# Antibody side chains against an acyl carrier protein

The surface covered on this bacterial acyl carrier protein combines a helix bearing both charged and hydrophobic side chains with a long, aspartate-rich loop. Everything said here about structures, binding and outcomes comes from computation, not measurement.

Target: MSTIAERVIKIVAEQLGVKEEEVTREKSFADDLGADELSIREILKAVEDEFDLKITRDGDDLDQTLSEDEARLSTVQAVIGYVNEHKA

Starting antibody Fv: VH: QVQLVQSGGEVKKPGASVKVSCKASGYTSTNSSSSWVRQAPGQGLEWMGWIILPFRFLKYAQKVQGRVSMTIDTHTSTANMELRSLRSDDTAVYYCAKNVQEEGEDGEKKSRKVWGQGTTVTVSS VL: DVVMTQSPLSLPVTLGQPASISCRSSQSVLFSDGDTFLSWFQQRPGQSPRRLIYKMSNRDSGVPDRFSGSGSGTDFTLKISRVEAEDVGVYYCMQVLYSVRTFGGGTKVEIK

Here is the predicted structure of the unmutated complex.
């Protein structure tokens, strides 16, 4: 059974088209992995689908693909932490 | 209510730089984003770019890429836009904008886009 | 960049009558979650722009219900069910799906 961290890393690697070993917990999607805001939104959607949860989107931040709350999920570790906090 | 107050208008010569500031007031916010839009006299709206913190996401329109810098000082709630190597076709009103969530009369959160008053930049020889 | 094309460029309207403004995008702005990232803005003479509609069909806070938006992933319409004098101004569509945002060219609404 894969850990939450392993499942998130797999999602990120698949969405960005990079190898899983390039995706470490401390990496920033934009600064370290080269993702644009649309790619980050796709990652977050895939995480919602994988873990059957909703990432809060305050919910109308709409001159942007990402809401400001979604933008706080800017690193692999931040997403892992969010999933851990909300799966319970 | 959130208000965005921009710095005053400026007259510049070609080749100079301009810095437009945009201060948010009336709301102590973790809001860390700002968009910039300009409008040449008699013309339509032109998106220039945006910045989000803490994500450090930054994107500029192609037409100004390489000449523009956007920053946010979260201590002062002030967004800044600097445009360098000014040309006559940079003459425009420059607007900042932010998305703001407000609590509605019935307690529901509602989204609203707030704009600054505009800053006129005139580039002439 | 995604090109946003508005029609008509100028729209003379009669008070109390409906009005429609069209916008088309050169690429789909439909996101995989079903949201369509198309906004509408109003700019009254001498004023800053005001957002009317976000995500194609949602009214921004304080926008009267006579304004409505609809469309597909590439074709969009802003409707005013009954035009009032205060609706004079220029209306812009804007796509906000792709990182470089783009506005339409604008539609000027005037009372005839």
């Amino acid at each position: 059974m894969s850990t939450i961290a392993e499942r998130v890393i797999k999602i990120v690697a698949e969405q960005l088209g990079v190898k899983e070993e390039e995706v470490t917990r401390e990496k920033s999607f934009a600064d370290d992995l080269g993702a644009d805001e649309l790619s980050i939104r796709e990652i977050l959607k895939a995480v919602e689908d994988e873990f059957d949860l909703k990432i809060t989107r305050d919910g109308d931040d709409l001159d942007q693909t990402l809401s400001e709350d979604e933008a706080r999920l800017s690193t692999v570790q931040a997403v892992i932490g969010y999933v851990n906090e909300h799966k319970a | 209510q959130v208000q965005l107050v921009q710095s005053g208008g400026e007259v510049k010569k070609p080749g100079a730089s301009v810095k437009v500031s945009c201060k948010a007031s009336g709301y102590t916010s973790t809001n860390s984003s700002s968009s910039w839009v300009r409008q040449a006299p008699g013309q339509g709206l032109e998106w220039m770019g945006w910045i989000i913190l803490p994500f450090r996401f930054l994107k500029y329109a192609q037409k100004v890429q390489g000449r523009v810098s956007m920053t946010i000082d979260t201590h002062t709630s002030t967004a800044n836009m600097e445009l360098r190597s000014l040309r006559s076709d940079d003459t425009a009103v420059y607007y900042c904008a932010k998305n703001v969530q407000e609590e509605g009369e019935d307690g529901e959160k509602k989204s609203r886009k707030v704009w600054g008053q505009g800053t006129t930049v005139t580039v002439s020889s | 960049d995604v090109v946003m094309t508005q029609s008509p460029l100028s729209l003379p309207v009669t008070l109390g009558q409906p009005a429609s403004i069209s916008c088309r995008s050169s690429q789909s702005v439909l996101f995989s979650d079903g949201d369509t990232f198309l906004s509408w803005f109003q700019q009254r003479p001498g004023q800053s722009p005001r957002r009317l509609i976000y995500k194609m069909s949602n009214r921004d806070s304080g926008v009267p219900d006579r304004f409505s938006g609809s469309g597909s992933g590439t074709d969009f319409t802003l409707k005013i069910s009954r035009v009032e004098a205060e609706d004079v101004g220029v209306y812009y569509c804007m796509q906000v799906l792709y990182s470089v945002r783009t506005f339409g060219g604008g539609t000027k609404v005037e009372i005839k």

Numbering runs sequentially along each chain. Antibody residues are labelled heavy or light, and unlabelled ones are the target's. Each design is built on and compared with the template, the best sequence so far, initially the starting Fv.

## Contacts around Glu37

Flag on heavy p.Ser33Gly + p.Phe57Tyr + p.Asn99Leu + p.Lys109Ile: a large predicted affinity loss. In the template, heavy Phe57 rests on Ala30, Asp36 and Glu37, and heavy Asn99 hydrogen-bonds to Asp61, which a leucine side chain cannot do. No reliable complex emerges, so the cause stays open.

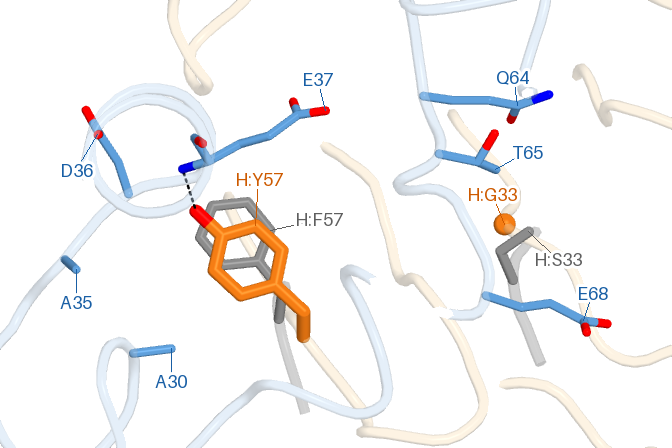
Heavy p.Phe57Tyr and p.Ser33Gly near Ala30, Glu37 and Gln64, with old side chains gray, new ones orange and target residues blue. Each close-up shows one of several predicted models, with close polar atoms joined by dashes; the description keeps to bonds found in a majority of the models.

Heavy p.Asn31Tyr + light p.Arg101Gln is expected to weaken binding sharply. Heavy Asn31 lies against Glu68, while light Arg101, in CDR-L3, pairs with Glu37 and hydrogen-bonds to the Asp63 backbone. The new placement is uncertain, but neutral glutamine cannot keep that salt bridge.

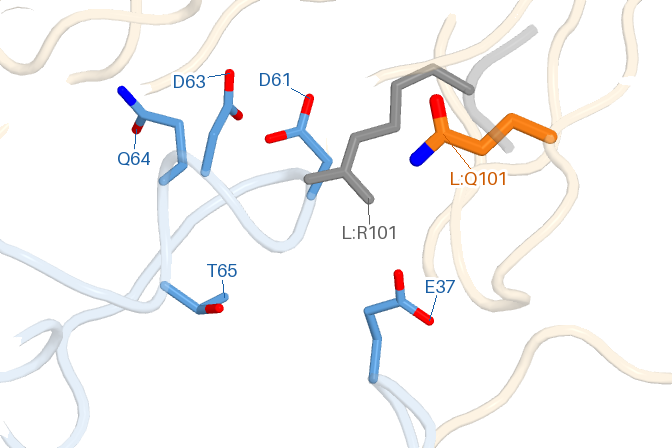
Light p.Arg101Gln near Glu37 and Asp63.

With heavy p.Phe57Leu + p.Ser111Thr + light p.Arg101Trp, predicted binding goes far down. Again the complex is unresolved, and again Glu37 loses its positive partner, a plausible shared cause. Heavy Ser111, which touched Asp60, changes too.

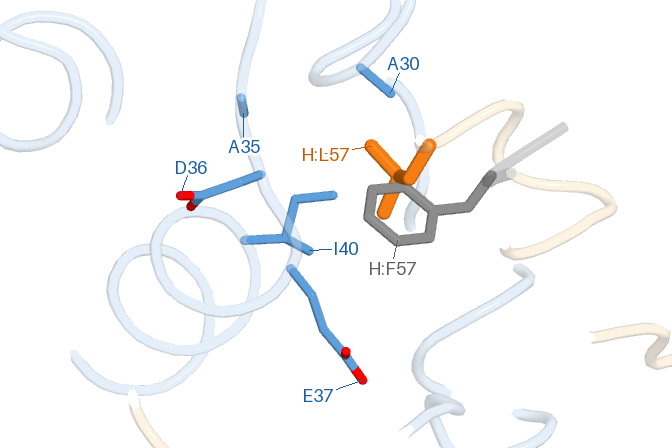
Heavy p.Phe57Leu near Ala30, Asp36, Glu37 and Ile40.

Our model suggests that heavy p.Ser32His + p.Gln101Arg + light p.Phe31Glu greatly hinders recognition. The heavy residues had little target contact, whereas light Phe31, in CDR-L1, covered Leu38, Arg41 and Glu42. There is no dependable structure, but an acid probably suits that site poorly.

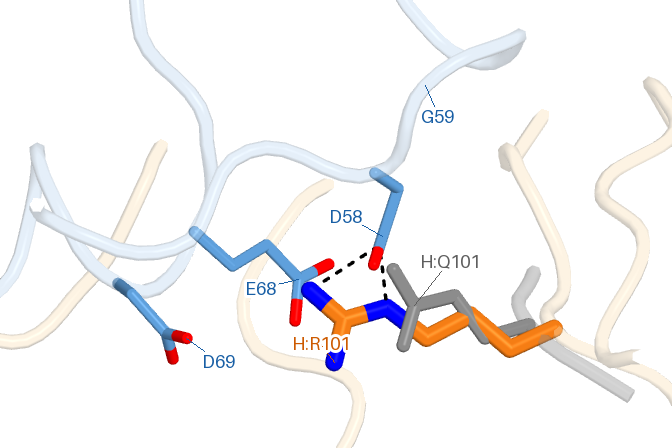
Heavy p.Gln101Arg near Asp58 and Gly59.

Flag on heavy p.Phe57Leu + p.Gln101Leu + light p.Val96Thr: a large predicted affinity gain. Heavy Leu57 keeps the phenylalanine's contacts and adds Ile40, a natural aliphatic partner. Light 96 moves from Leu62 and Asp63 to Asp60, whose backbone now bonds to light Arg101. Heavy Leu101 finds no steady contact. The credit cannot be divided, but leucine at heavy 57 clearly works in this company. This becomes the template.

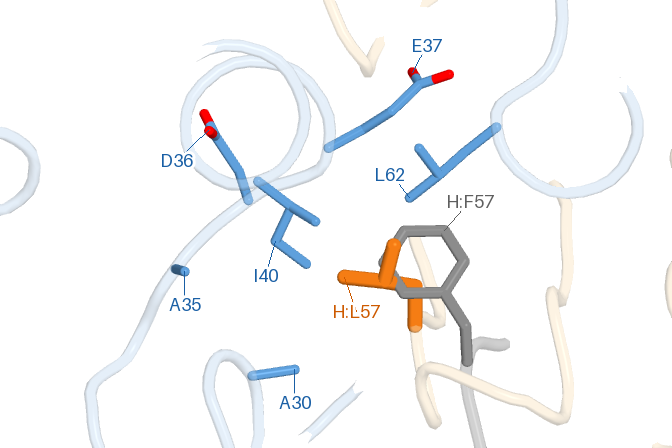
Heavy p.Phe57Leu near Ala30, Asp36, Glu37 and Ile40.

## CDR-H2 and the acidic loop

Heavy p.Ser34Phe + p.Ile52Asn + p.Pro54Asn + p.Val100Ile is expected to improve binding. Heavy 34 and 100 stay off the target, heavy 52 still only grazes Asp63, and heavy 54 gives up its Ala71 packing and Ser74 hydrogen bond. Heavy Leu101 gains Asp58, but other contacts disappear, so the interface does not readily explain the result. All four swaps enter the template.

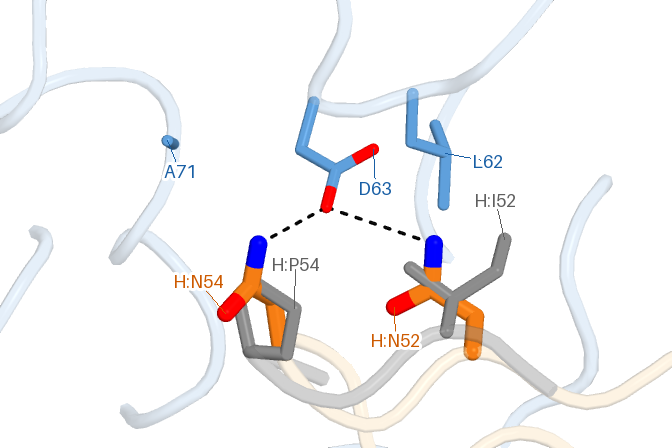
Heavy p.Pro54Asn and p.Ile52Asn near Leu62, Asp63 and Ala71.

With heavy p.Ser33Ala + light p.Thr96Val, predicted binding goes down. Heavy Ala33 settles against Asp63 and light Val96 makes a backbone bond to Arg41, but the threonine's hydrogen bond to Asp60 is gone. That hydroxyl may matter, as valine has nearly the same shape without it.

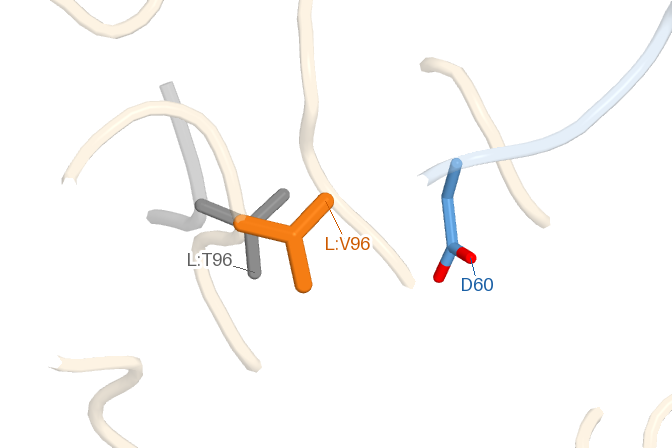
Light p.Thr96Val beside Asp60.

Our model suggests that heavy p.Leu57Phe + light p.Phe37Tyr + p.Thr96Val strongly hinders recognition. Heavy Phe57 spreads onto Ala30 and Ala35, and light Tyr37 adds a hydrogen bond to Arg41, yet the Asp60 bond is lost again. More contact evidently need not mean a better fit.

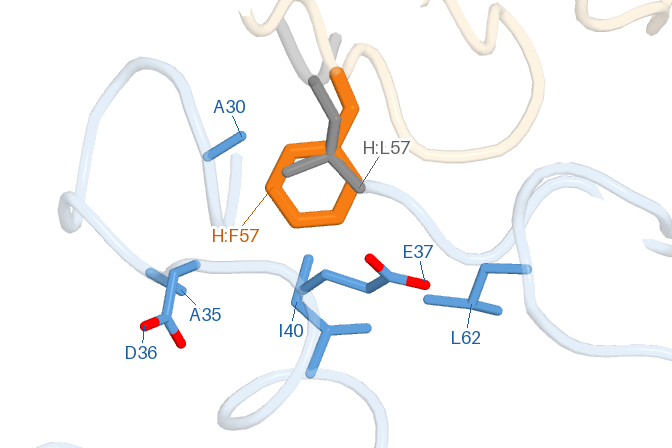
Heavy p.Leu57Phe near Ala30, Ala35, Glu37 and Ile40.

Flag on heavy p.Asn54Gln + p.Phe55His + p.Ser111Leu + light p.Tyr54Arg: a predicted affinity loss. Heavy Gln54 bonds to the Gln64 backbone, while heavy Leu111 and light Arg54 engage Asp58, displacing heavy Leu101's contact there. Heavy His55 keeps Ile40, Leu62 and Ser74 but loses Leu73. This largely hydrophobic patch may prefer phenylalanine to a polar ring.

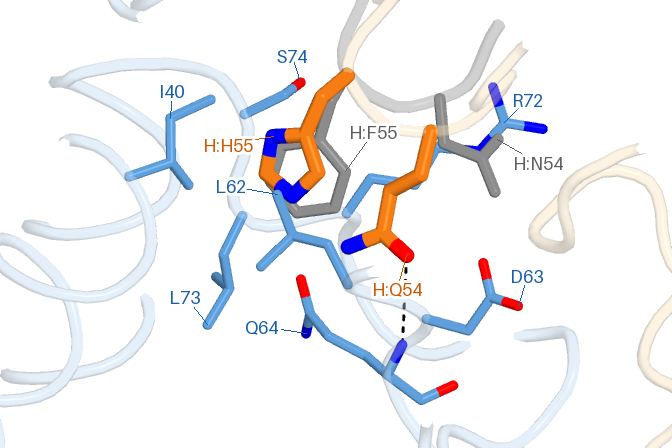
Heavy p.Phe55His and p.Asn54Gln near Ile40, Leu62, Gln64 and Leu73.

## The helix and its neighboring loops

Heavy p.Leu101Thr + light p.Phe31His + p.Asp33Tyr is expected to weaken binding considerably. Heavy Leu101 spanned Asp58, Gln64 and Thr65, whereas threonine just brushes Gln64. Light His31 loses the snug fit over Leu38, Arg41 and Glu42, and light Tyr33 forfeits a salt bridge to Arg57. Any of these could contribute.

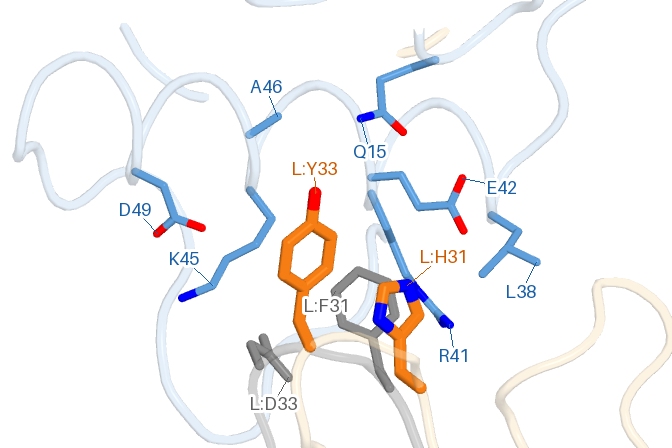
Light p.Phe31His and p.Asp33Tyr near Leu38, Arg41, Glu42 and Lys45.

With heavy p.Arg56Asp + p.Leu57Pro + p.Ser111Thr, predicted binding drops steeply. No trustworthy complex forms. Heavy Arg56 made a salt bridge to Asp31, which aspartate would likely repel, and proline may distort CDR-H2 where leucine met Ile40.

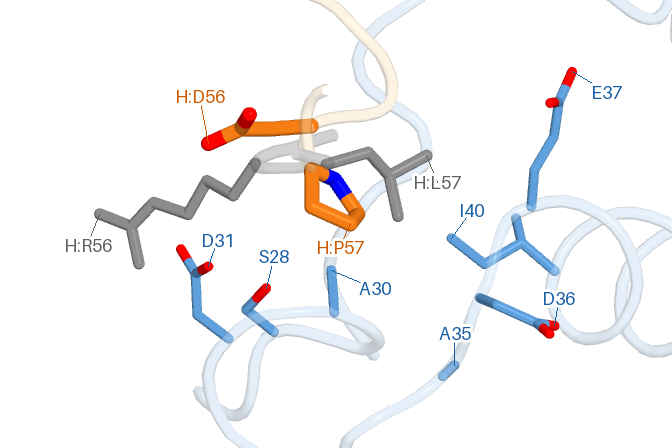
Heavy p.Leu57Pro and p.Arg56Asp near Asp31, Glu37 and Ile40.

Our model suggests that heavy p.Ser32His + p.Arg56Thr + p.Leu57Lys + p.Glu103Leu severely hinders recognition. Heavy 32 and 103 had little or no contact. The structure is unresolved, but threonine cannot replace the charge pairing with Asp31, and lysine may suit Ile40 poorly despite the nearby acids.

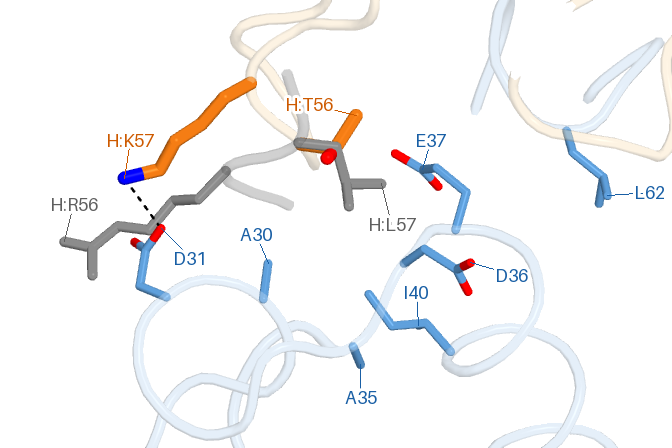
Heavy p.Leu57Lys and p.Arg56Thr near Asp31, Asp36, Glu37 and Ile40.

Flag on heavy p.Leu101Ile + light p.Phe31Asp: a large predicted affinity loss. Heavy Ile101 retains only Gln64, suggesting that branching near the backbone limits reach, as with threonine. Light Asp31 pairs with Lys45, but sits close to the like-charged Glu42 and leaves Leu38 without its aromatic cover.

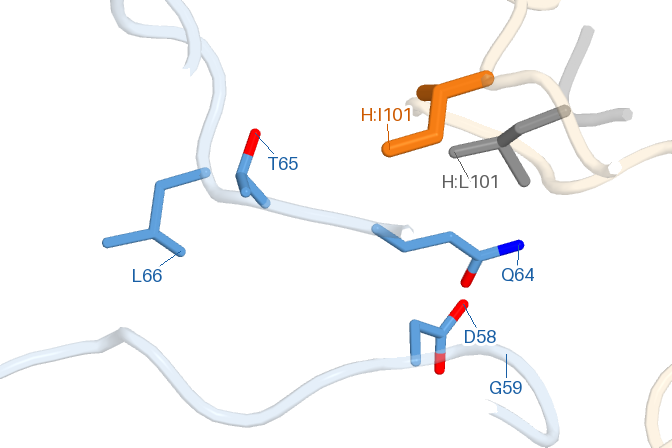
Heavy p.Leu101Ile near Asp58, Gln64 and Thr65.

## The rim of the interface

Heavy p.Ile100Glu + light p.Lys55Tyr is expected to weaken binding. Light Lys55 skimmed Arg57 through Asp60, and tyrosine packs on Gly59 and bonds to its backbone. Heavy 100 still has no steady contact. The contacts explain little, though both swaps make the antibody more negative against an acidic target.

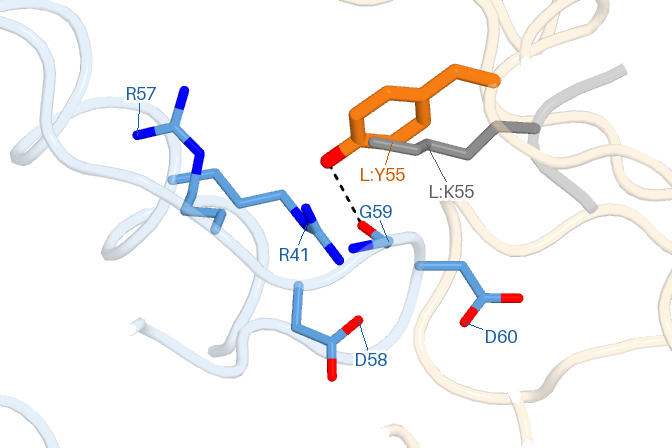
Light p.Lys55Tyr near Asp58, Gly59 and Asp60.

With heavy p.Asn31His + p.Arg56Tyr + light p.Tyr98Leu, predicted binding falls. Heavy 31 trades a hydrogen bond to Asp63 for packing on Leu66, heavy 56 leaves Asp31 for Ser74, and light 98 loses its faint touch on Leu38. The new packing apparently fails to repay the lost polar contacts.

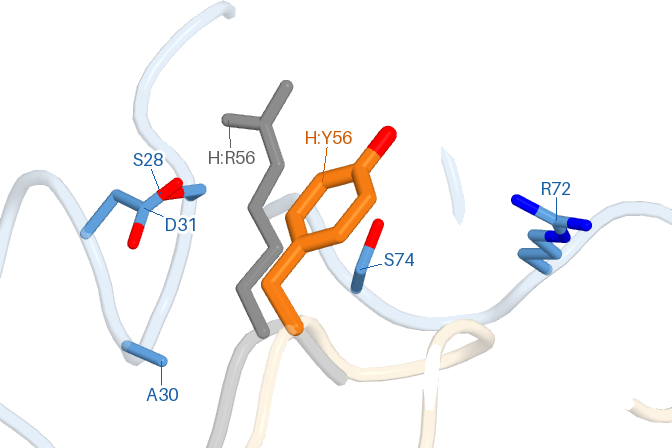
Heavy p.Arg56Tyr near Asp31 and Ser74.

Our model suggests that heavy p.Leu57Ala + light p.Phe37Tyr greatly hinders recognition. The antibody has no convincing placement. Alanine is probably too short to cover Asp36, Glu37 and Ile40, although light Tyr37, replacing a ring against Arg41, also appeared in an earlier weaker design.

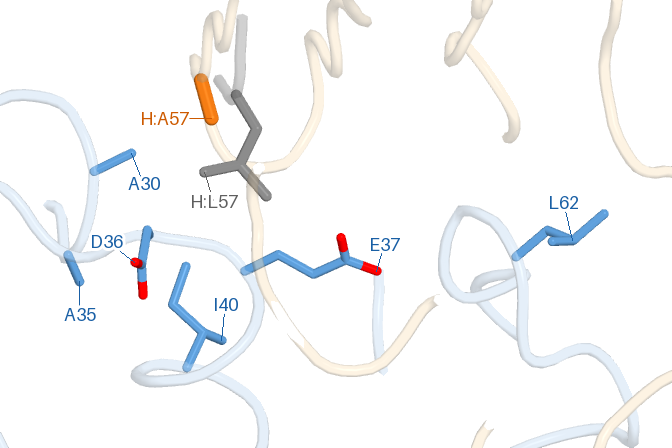
Heavy p.Leu57Ala near Asp36, Glu37 and Ile40.

Flag on heavy p.Asn31Ser + p.Lys109Phe: a predicted affinity gain. Heavy Ser31 keeps the Asp63 hydrogen bond, adds one to Asp61 and packs on Gln64, while heavy Ser32 also bonds to Asp63. Heavy 109 goes from grazing Asp58 to packing on Leu66. A compact donor among acids and a ring on leucine both make chemical sense, though neither is tested alone. Both swaps are kept.

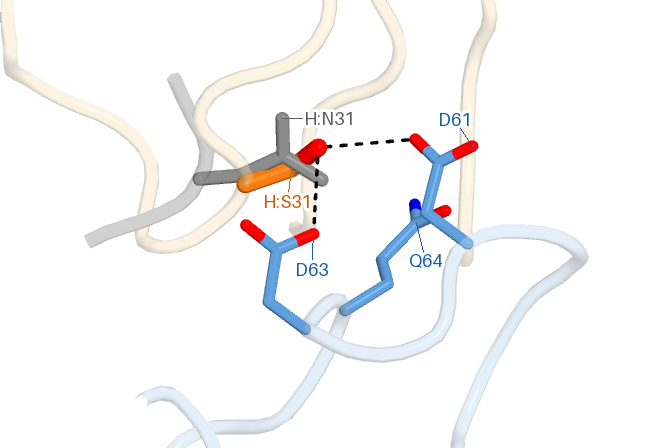
Heavy p.Asn31Ser near Asp61, Asp63 and Gln64.

## What this surface wants

That last design is the best overall, with a confidently modelled interface and far better predicted binding than the start.

Final Fv: VH: QVQLVQSGGEVKKPGASVKVSCKASGYTSTSSSFSWVRQAPGQGLEWMGWINLNFRLLKYAQKVQGRVSMTIDTHTSTANMELRSLRSDDTAVYYCAKNILEEGEDGEFKSRKVWGQGTTVTVSS VL: DVVMTQSPLSLPVTLGQPASISCRSSQSVLFSDGDTFLSWFQQRPGQSPRRLIYKMSNRDSGVPDRFSGSGSGTDFTLKISRVEAEDVGVYYCMQTLYSVRTFGGGTKVEIK

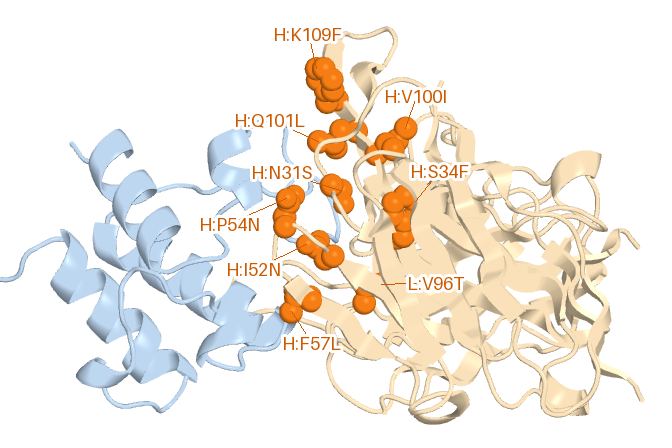
The final complex, with the target pale blue, the antibody pale orange and side chains that differ from the start as orange spheres.

The predictions favor hydrophobic side chains in specific places: heavy Phe55 and Leu57 around Ile40, heavy Leu101 and Phe109 at Leu66, and light Phe31 across Leu38 and its charged neighbors. They favor arginine at heavy 56 and light 101, opposite Asp31 and Glu37. The acidic loop suits small, neutral hydrogen-bond donors, with heavy Ser31, Ser32, Asn52, Asn54 and Asn99 around Asp61 and Asp63, and light Thr96 at Asp60.

They disfavor removing those arginines, putting acids or histidine at light 31, using threonine or isoleucine at heavy 101, and replacing heavy Leu57 with aromatic, tiny, charged or proline residues. Since every design combines swaps, these preferences remain inferences.